The nanobody covers a patch of helices and loops on a bacterial CoA-binding domain-containing protein. This surface mixes aromatic rings and small nonpolar side chains with a few charged groups.

Target: MIPHNIQEKEIALVGVSEREEKYGYKIFRDLIKHNFNVKGINPRDGVILGRKIYKTLRGLESVPDLVITVVPHQVTERVVDDCKKMGVREIWMQPGSESEAAIKNAEDFGIRVTHNACFMVHYGIW

Starting nanobody: QVQLVESGGGLVQAGGSLRLSCAASGSISNVILMGWYRQAPGKQRELVAAIVLGRVIEYADSVKGRFTLSRDNAKNTVYLQMNSLKPEDTAVYYCNVMSDEDYWGQGTQVTVSS

Predicted starting complex, target first:
Amino acid sequence: MIPHNIQEKEIALVGVSEREEKYGYKIFRDLIKHNFNVKGINPRDGVILGRKIYKTLRGLESVPDLVITVVPHQVTERVVDDCKKMGVREIWMQPGSESEAAIKNAEDFGIRVTHNACFMVHYGIW
Amino acid sequence: QVQLVESGGGLVQAGGSLRLSCAASGSISNVILMGWYRQAPGKQRELVAAIVLGRVIEYADSVKGRFTLSRDNAKNTVYLQMNSLKPEDTAVYYCNVMSDEDYWGQGTQVTVSS
Repeated sequence: MIPHNIQEKEIALVGVSEREEKYGYKIFRDLIKHNFNVKGINPRDGVILGRKIYKTLRGLESVPDLVITVVPHQVTERVVDDCKKMGVREIWMQPGSESEAAIKNAEDFGIRVTHNACFMVHYGIW
Repeated sequence: QVQLVESGGGLVQAGGSLRLSCAASGSISNVILMGWYRQAPGKQRELVAAIVLGRVIEYADSVKGRFTLSRDNAKNTVYLQMNSLKPEDTAVYYCNVMSDEDYWGQGTQVTVSS
């Protein structure tokens, strides 16, 4: 059972993919299926699953409550910088997306970090 | 093409142990998640334990400290060691591999008597 408070959060998923076999696609699909308020971020913008894909976090109309990364750690490090600039207060780095540098930078910026956990499994979506 | 075969289920008394195994019959590309789910009669299927991207192991709260997930990559096999079994652990246990394709085993019955 998914807690209502997490479903109400505006979530930005960084690393959405149009390819159905990819990790980022499966996460995006299943967050949508479970009625999460999720926006997808990919430099190759466009439309995935009927949803507008935003090229950058800073292109969003509002500051998301939570950023989830499913990108290589080098990209996550840049995402942390964007989170600081925007005032994002929480980041979830999916397995494979984290680095010591990204985690330390986010913590130094006062951003709450979750790592070493899978969002989808943690909330019972998977 | 790929089949998952579970084994190791059965009847056991409360407090006992069982070890489930799941063997894949072929090569699986781009594994995201490998693990075990269970379903008791009249209930929804629920996660028991999974490893995500070979890096993070997650357990259901109800089994933490009692169950251990492990795998043998050389034999393409994943294991669930179940200790201190309780009657509420009674269910059909399903092996799952989420990859390019999503694979499920046929299920193996675990029954824990009081």

Residues are numbered sequentially along each chain, without an antibody numbering scheme. Every structure and effect here comes from prediction, and none is measured. Each candidate makes replacements in the template, the best nanobody so far.

At the start, CDR1 lies against the target's Y23, K26 and W126, and CDR3 against its E21, K26 and W126. CDR2 runs from the target's Y23, past P95 and E98, to C118 and V121.

## Candidate 1

In CDR2, V52 rests on the target's P95 and C118, and L53 on its Y23 and P95. What happens with V52I and L53V, which add a carbon to one side chain and remove one from the next?

Result: The candidate ranks higher and becomes the template. Both residues keep their partners. The nonpolar fit may be closer, though the contacts do not show which replacement helps.

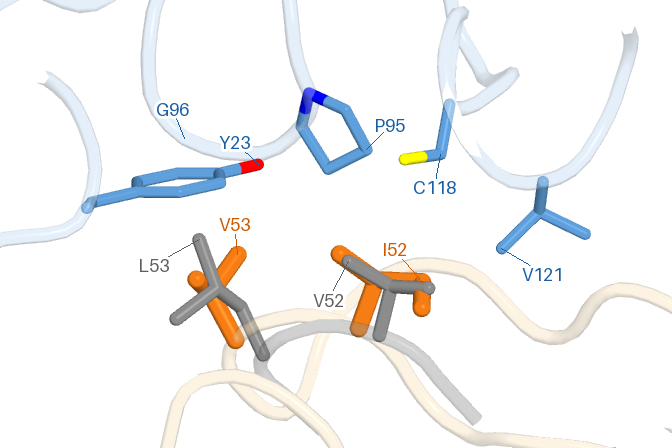
V52I and L53V beside the target's Y23, P95, C118 and V121, with old side chains gray, new ones orange and target residues blue. In every panel, a dashed line is a polar contact in that particular model; the text follows the consensus of the predictions, so the two can differ.

## Candidate 2

I52 touches the target's P95 and C118. E58, also in CDR2, meets the target's A117 and V121 and hydrogen-bonds to its C118 backbone. How do I52M and E58S fare?

Result: Predicted affinity falls sharply, and the template stays. M52 keeps the same partners, but S58 loses the hydrogen bond and only grazes V121. Serine is probably too short to cover this patch, although methionine may share the blame.

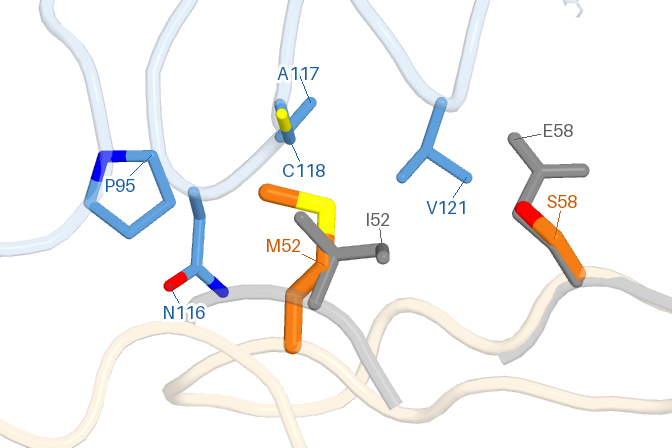
I52M and E58S near the target's P95, A117, C118 and V121, with the old binder laid onto the new pose.

## Candidate 3

V53 sits against the target's Y23 and P95, while D102 in CDR3 has no steady partner. What follows from V53I and D102F?

Result: This pair scores far below the template and is dropped. I53 keeps its partners, F102 reaches the target's W126, and framework Y37 hydrogen-bonds to that residue's backbone. I52 gains the target's V121, but framework L47 loses it, and D100 leaves the target's E21. The added bulk may shift the binder unfavorably.

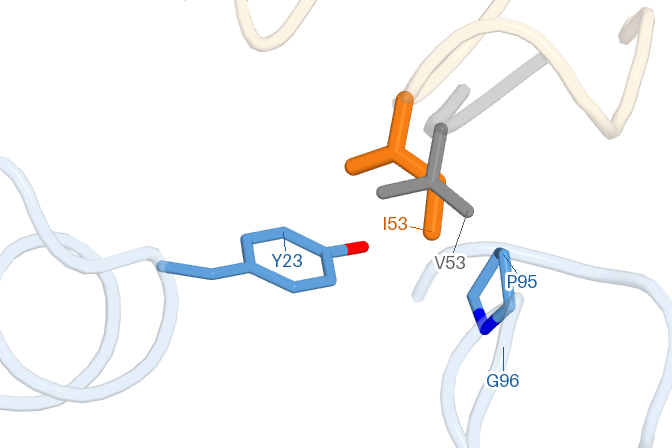
V53I beside the target's Y23, P95 and G96.

## Candidate 4

V31 in CDR1 makes no steady contact, whereas E58 touches the target's A117 and V121 and bonds to its C118 backbone. Where do V31I and E58F lead?

Result: Computed binding goes up, and both replacements enter the template. F58 lies on the target's V121, which I52 now also reaches, while I31 has no steady partner. The hydrogen bond is gone, suggesting that nonpolar coverage can outweigh it, though an indirect effect of I31 remains possible.

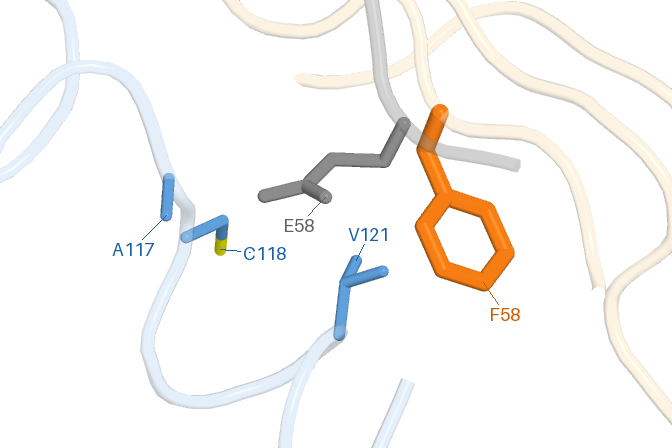
E58F beside the target's A117, C118 and V121.

## Candidate 5

L33 in CDR1 leans on the target's W126, and D100 in CDR3 on its E21. What do L33D and D100Y do?

Result: By the model, this candidate is much less likely to bind, so the template stands. It cannot be placed reliably, leaving its contacts unknown. Burying aspartate against tryptophan would plausibly be costly, since the charge must shed water.

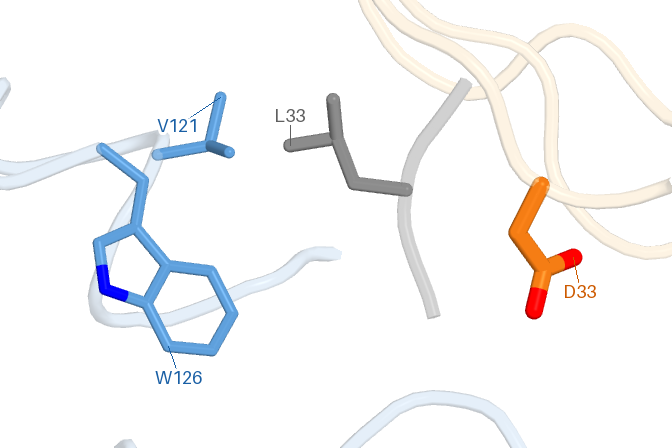
L33D near the target's V121 and W126, with the variant laid onto the earlier design's pose.

## Candidate 6

The backbone of S99 in CDR3 hydrogen-bonds to the target's K26, and D100 touches its E21. How does the loop respond to S99Y and D100N?

Result: The candidate ranks far lower and is set aside. No dependable binding geometry emerges. A large ring in place of serine could distort the loop, but the effect of asparagine cannot be separated.

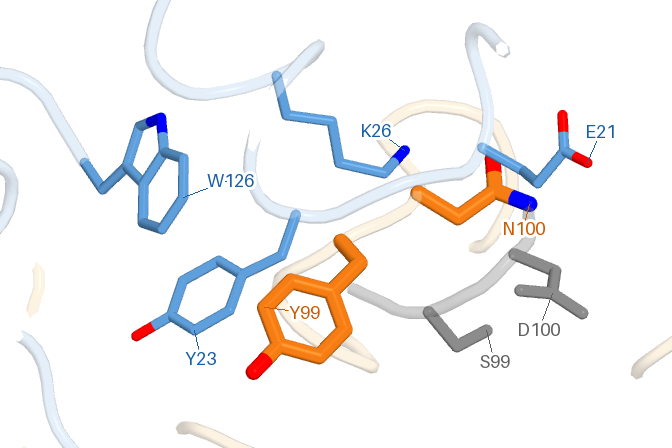
S99Y and D100N near the target's E21, Y23, K26 and W126, with the variant laid onto the earlier design's pose.

## Candidate 7

L33 contacts the target's W126, and I52 its P95, C118 and V121. What comes of L33W together with I52V?

Result: Computed binding drops steeply, the placement is uncertain, and the template is unchanged. Valine at 52 is compatible with the starting interface, so suspicion falls mainly on W33, which may be too bulky.

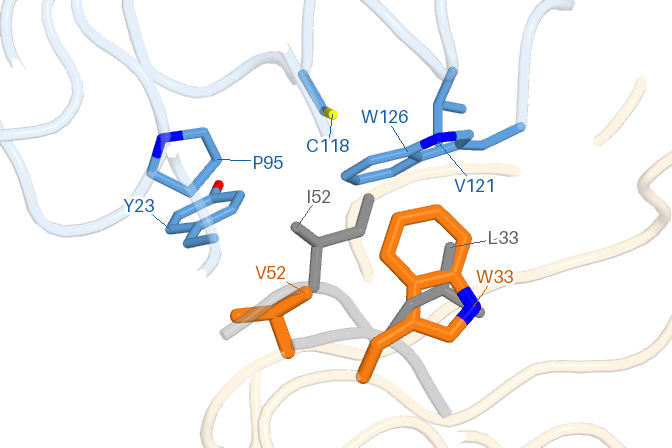
L33W and I52V near the target's Y23, P95, C118, V121 and W126, with the variant laid onto the earlier design's pose.

## Candidate 8

I52 and V53 flank the target's P95, with I52 also touching its C118 and V121, and V53 its Y23. What is the effect of I52Y and V53I?

Result: The candidate scores well below the template and is discarded. The model settles on no clear arrangement. Tyrosine may crowd a space suited to smaller side chains, though V53I also appears in the much lower-ranked candidate 3.

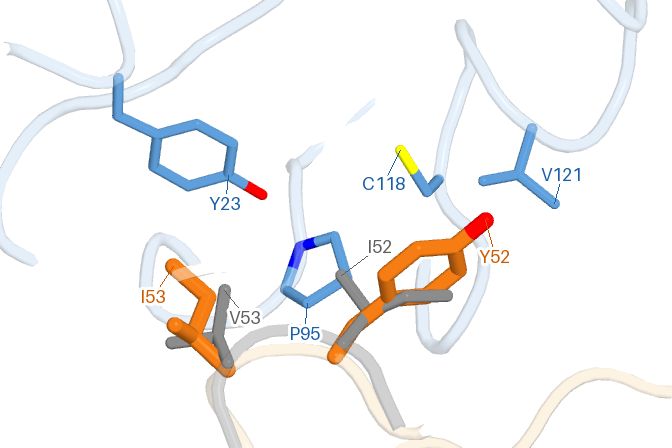
I52Y and V53I near the target's Y23, P95, C118 and V121, with the variant laid onto the earlier design's pose.

## Candidate 9

L33 rests on the target's W126, and S99 bonds through its backbone to the target's K26. How do L33M and S99D compare?

Result: Predicted affinity falls a long way, and neither is kept. D99 retains the backbone bond and D100 adds one to K26. However, M33 only brushes the target's V121 and W126, and I32 loses W126. Looser packing around this tryptophan may cost more than the new bond repays.

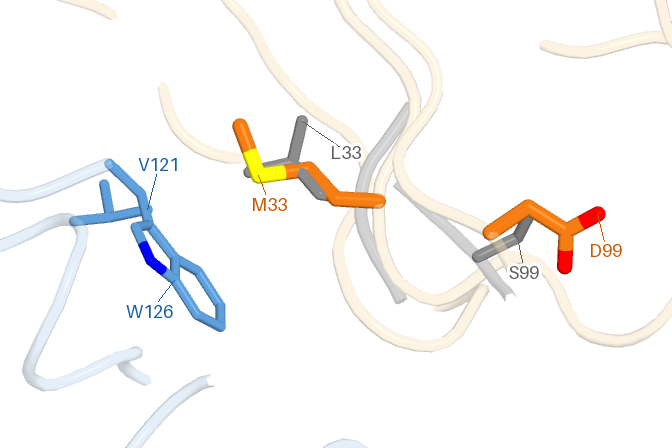
L33M and S99D, shown with the target's V121 and W126.

## Candidate 10

R55 in CDR2 touches the target's G96 and forms a salt bridge with its E98, while F58 lies on its V121. What changes with R55K and F58M?

Result: The candidate scores above the template and takes its place. K55 keeps the salt bridge but leaves G96, and I52 loses V121. M58 spreads across the target's A117, C118, V121 and H122. Flexible methionine probably follows this surface better than a rigid ring, although lysine may contribute too.

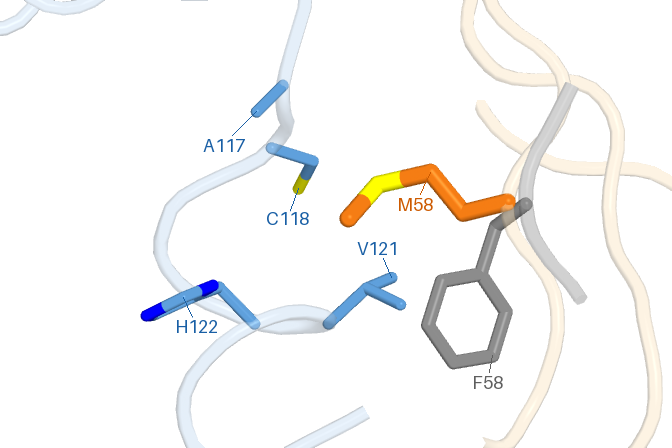
F58M beside the target's A117, C118, V121 and H122.

## Candidate 11

L33 meets the target's W126, and V56 in CDR2 its P95 and N116. What happens when L33R and V56N make both positions polar?

Result: The model finds binding far less likely, and the template remains. The nanobody adopts a different pose, with R33 against the target's F109 and N56 lacking a steady partner. Losing these nonpolar side chains may undermine the original placement.

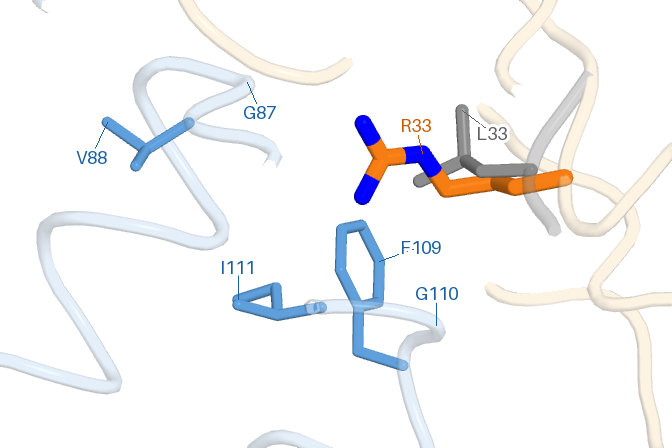
L33R with the target's G87, V88, F109, G110 and I111, the old binder laid onto the new pose.

## Candidate 12

V56 touches the target's P95 and N116, and D100 its E21. How do V56L and D100P perform?

Result: The candidate ranks lower and is not carried forward. L56 adds the target's A117 and P100 its E20. Elsewhere, E101 forms a salt bridge with the target's R29, K55 touches its G96, and Y37 bonds to its W126 backbone. Yet S99 loses its bond to the target's K26, perhaps because proline reshapes CDR3, and this may outweigh the gains.

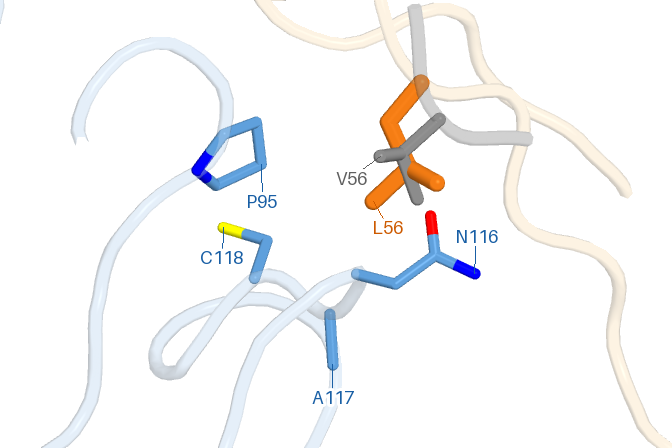
V56L beside the target's P95, N116, A117 and C118.

## Candidate 13

I32 in CDR1 nestles against the target's Y23, K26 and W126, and V53 against its Y23 and P95. What do I32R and V53A bring?

Result: Computed binding goes down heavily, and the pair is rejected. The model cannot position the nanobody with confidence. Arginine would bring positive charge near the target's K26, while alanine would cover less of Y23 and P95.

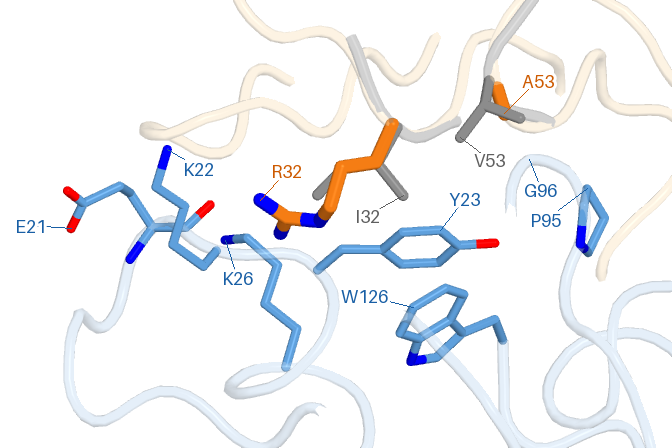
I32R and V53A near the target's Y23, K26, P95 and W126, with the variant laid onto the earlier design's pose.

## Candidate 14

I32 touches the target's Y23, K26 and W126, and D100 its E21. What about I32E and D100V?

Result: The candidate ranks far below the template, which stays, and its placement is unresolved. Glutamate could in principle pair with K26, but both charges fare poorly at 32. The site probably prefers a nonpolar group, though each charge comes with another replacement.

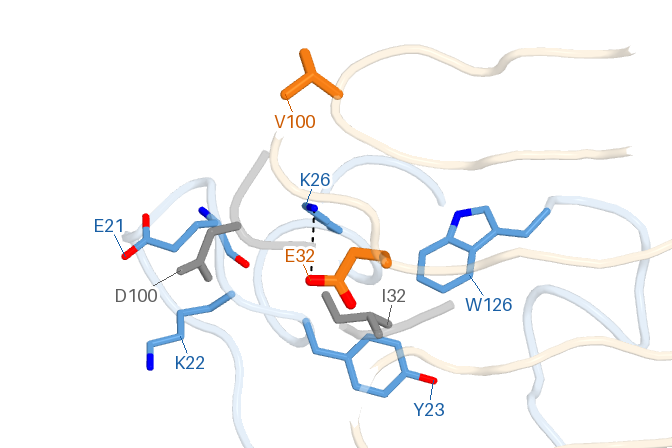
I32E and D100V near the target's E21, Y23, K26 and W126.

## Candidate 15

S99 makes a backbone hydrogen bond to the target's K26, and D102 has no steady contact. What is the outcome of S99E and D102E?

Result: Predicted affinity falls markedly, so the template holds. E99 keeps the bond, E102 still has no partner, and Y37 gains a bond to the target's W126 backbone. The contacts do not explain the decline.

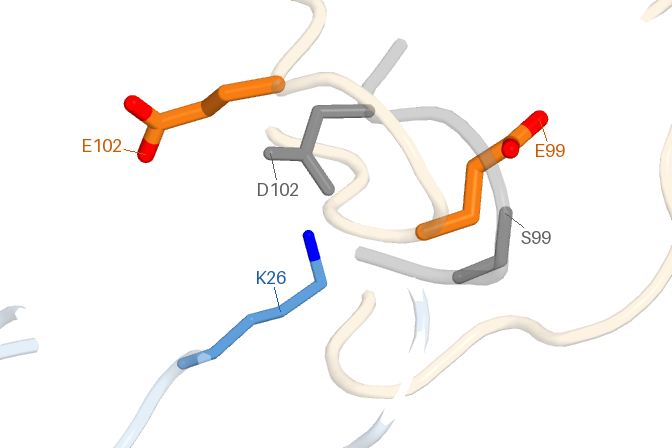
S99E and D102E, shown with the target's K26.

## Candidate 16

The binder's M98 in CDR3 lies on the target's K26 and W126, while D102 has no steady partner. What results from M98V and D102W?

Result: This candidate scores far below the template and is left behind. W102 reaches the target's I125 and W126, but V98 keeps only W126. I32, Y37 and V56 lose the target's Y23, W126 and N116, respectively. The shorter side chain or the new ring may unsettle the wider interface.

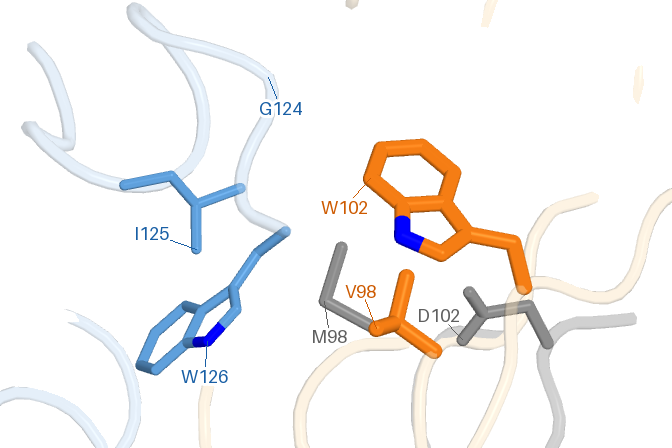
M98V and D102W near the target's G124, I125 and W126, with the old binder laid onto the new pose.

## The final design

Candidate 10 is the best overall, carrying V31I, V52I, L53V, R55K and E58M. It ranks far higher than the start, with a confidently predicted interface.

Final nanobody: QVQLVESGGGLVQAGGSLRLSCAASGSISNIILMGWYRQAPGKQRELVAAIIVGKVIMYADSVKGRFTLSRDNAKNTVYLQMNSLKPEDTAVYYCNVMSDEDYWGQGTQVTVSS

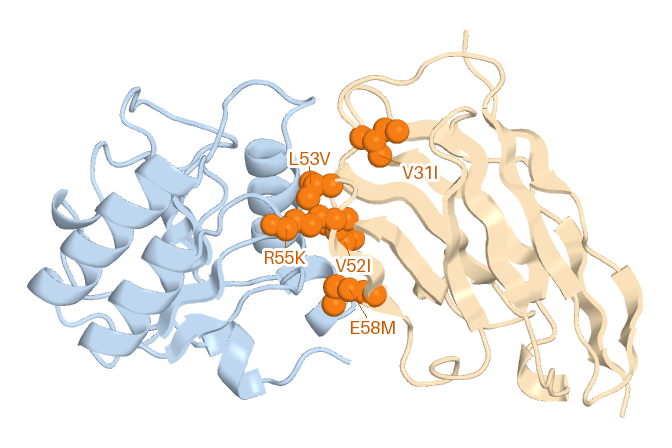
The final complex, with the target pale blue, the binder pale orange and side chains that differ from the start as orange spheres.

## What this target wants

The predictions favor nonpolar packing around the target's W126, supplied by the binder's I32, L33, Y37, L47 and M98. In CDR2 they favor compact, branched side chains, I52, V53 and V56, around the target's P95. A positive side chain at binder position 55 pairs with the target's E98, and flexible methionine at 58 covers the target's A117, C118, V121 and H122. In CDR3, they favor keeping S99 against the target's K26 and D100 against its E21.

The predictions argue against charge at binder positions 32 and 33, large rings at 33, 52, 99 or 102, and acidic residues at 99. Added contacts do not by themselves raise predicted affinity, especially when existing ones loosen. Because every candidate pairs its replacements, the preference at any single position remains an inference.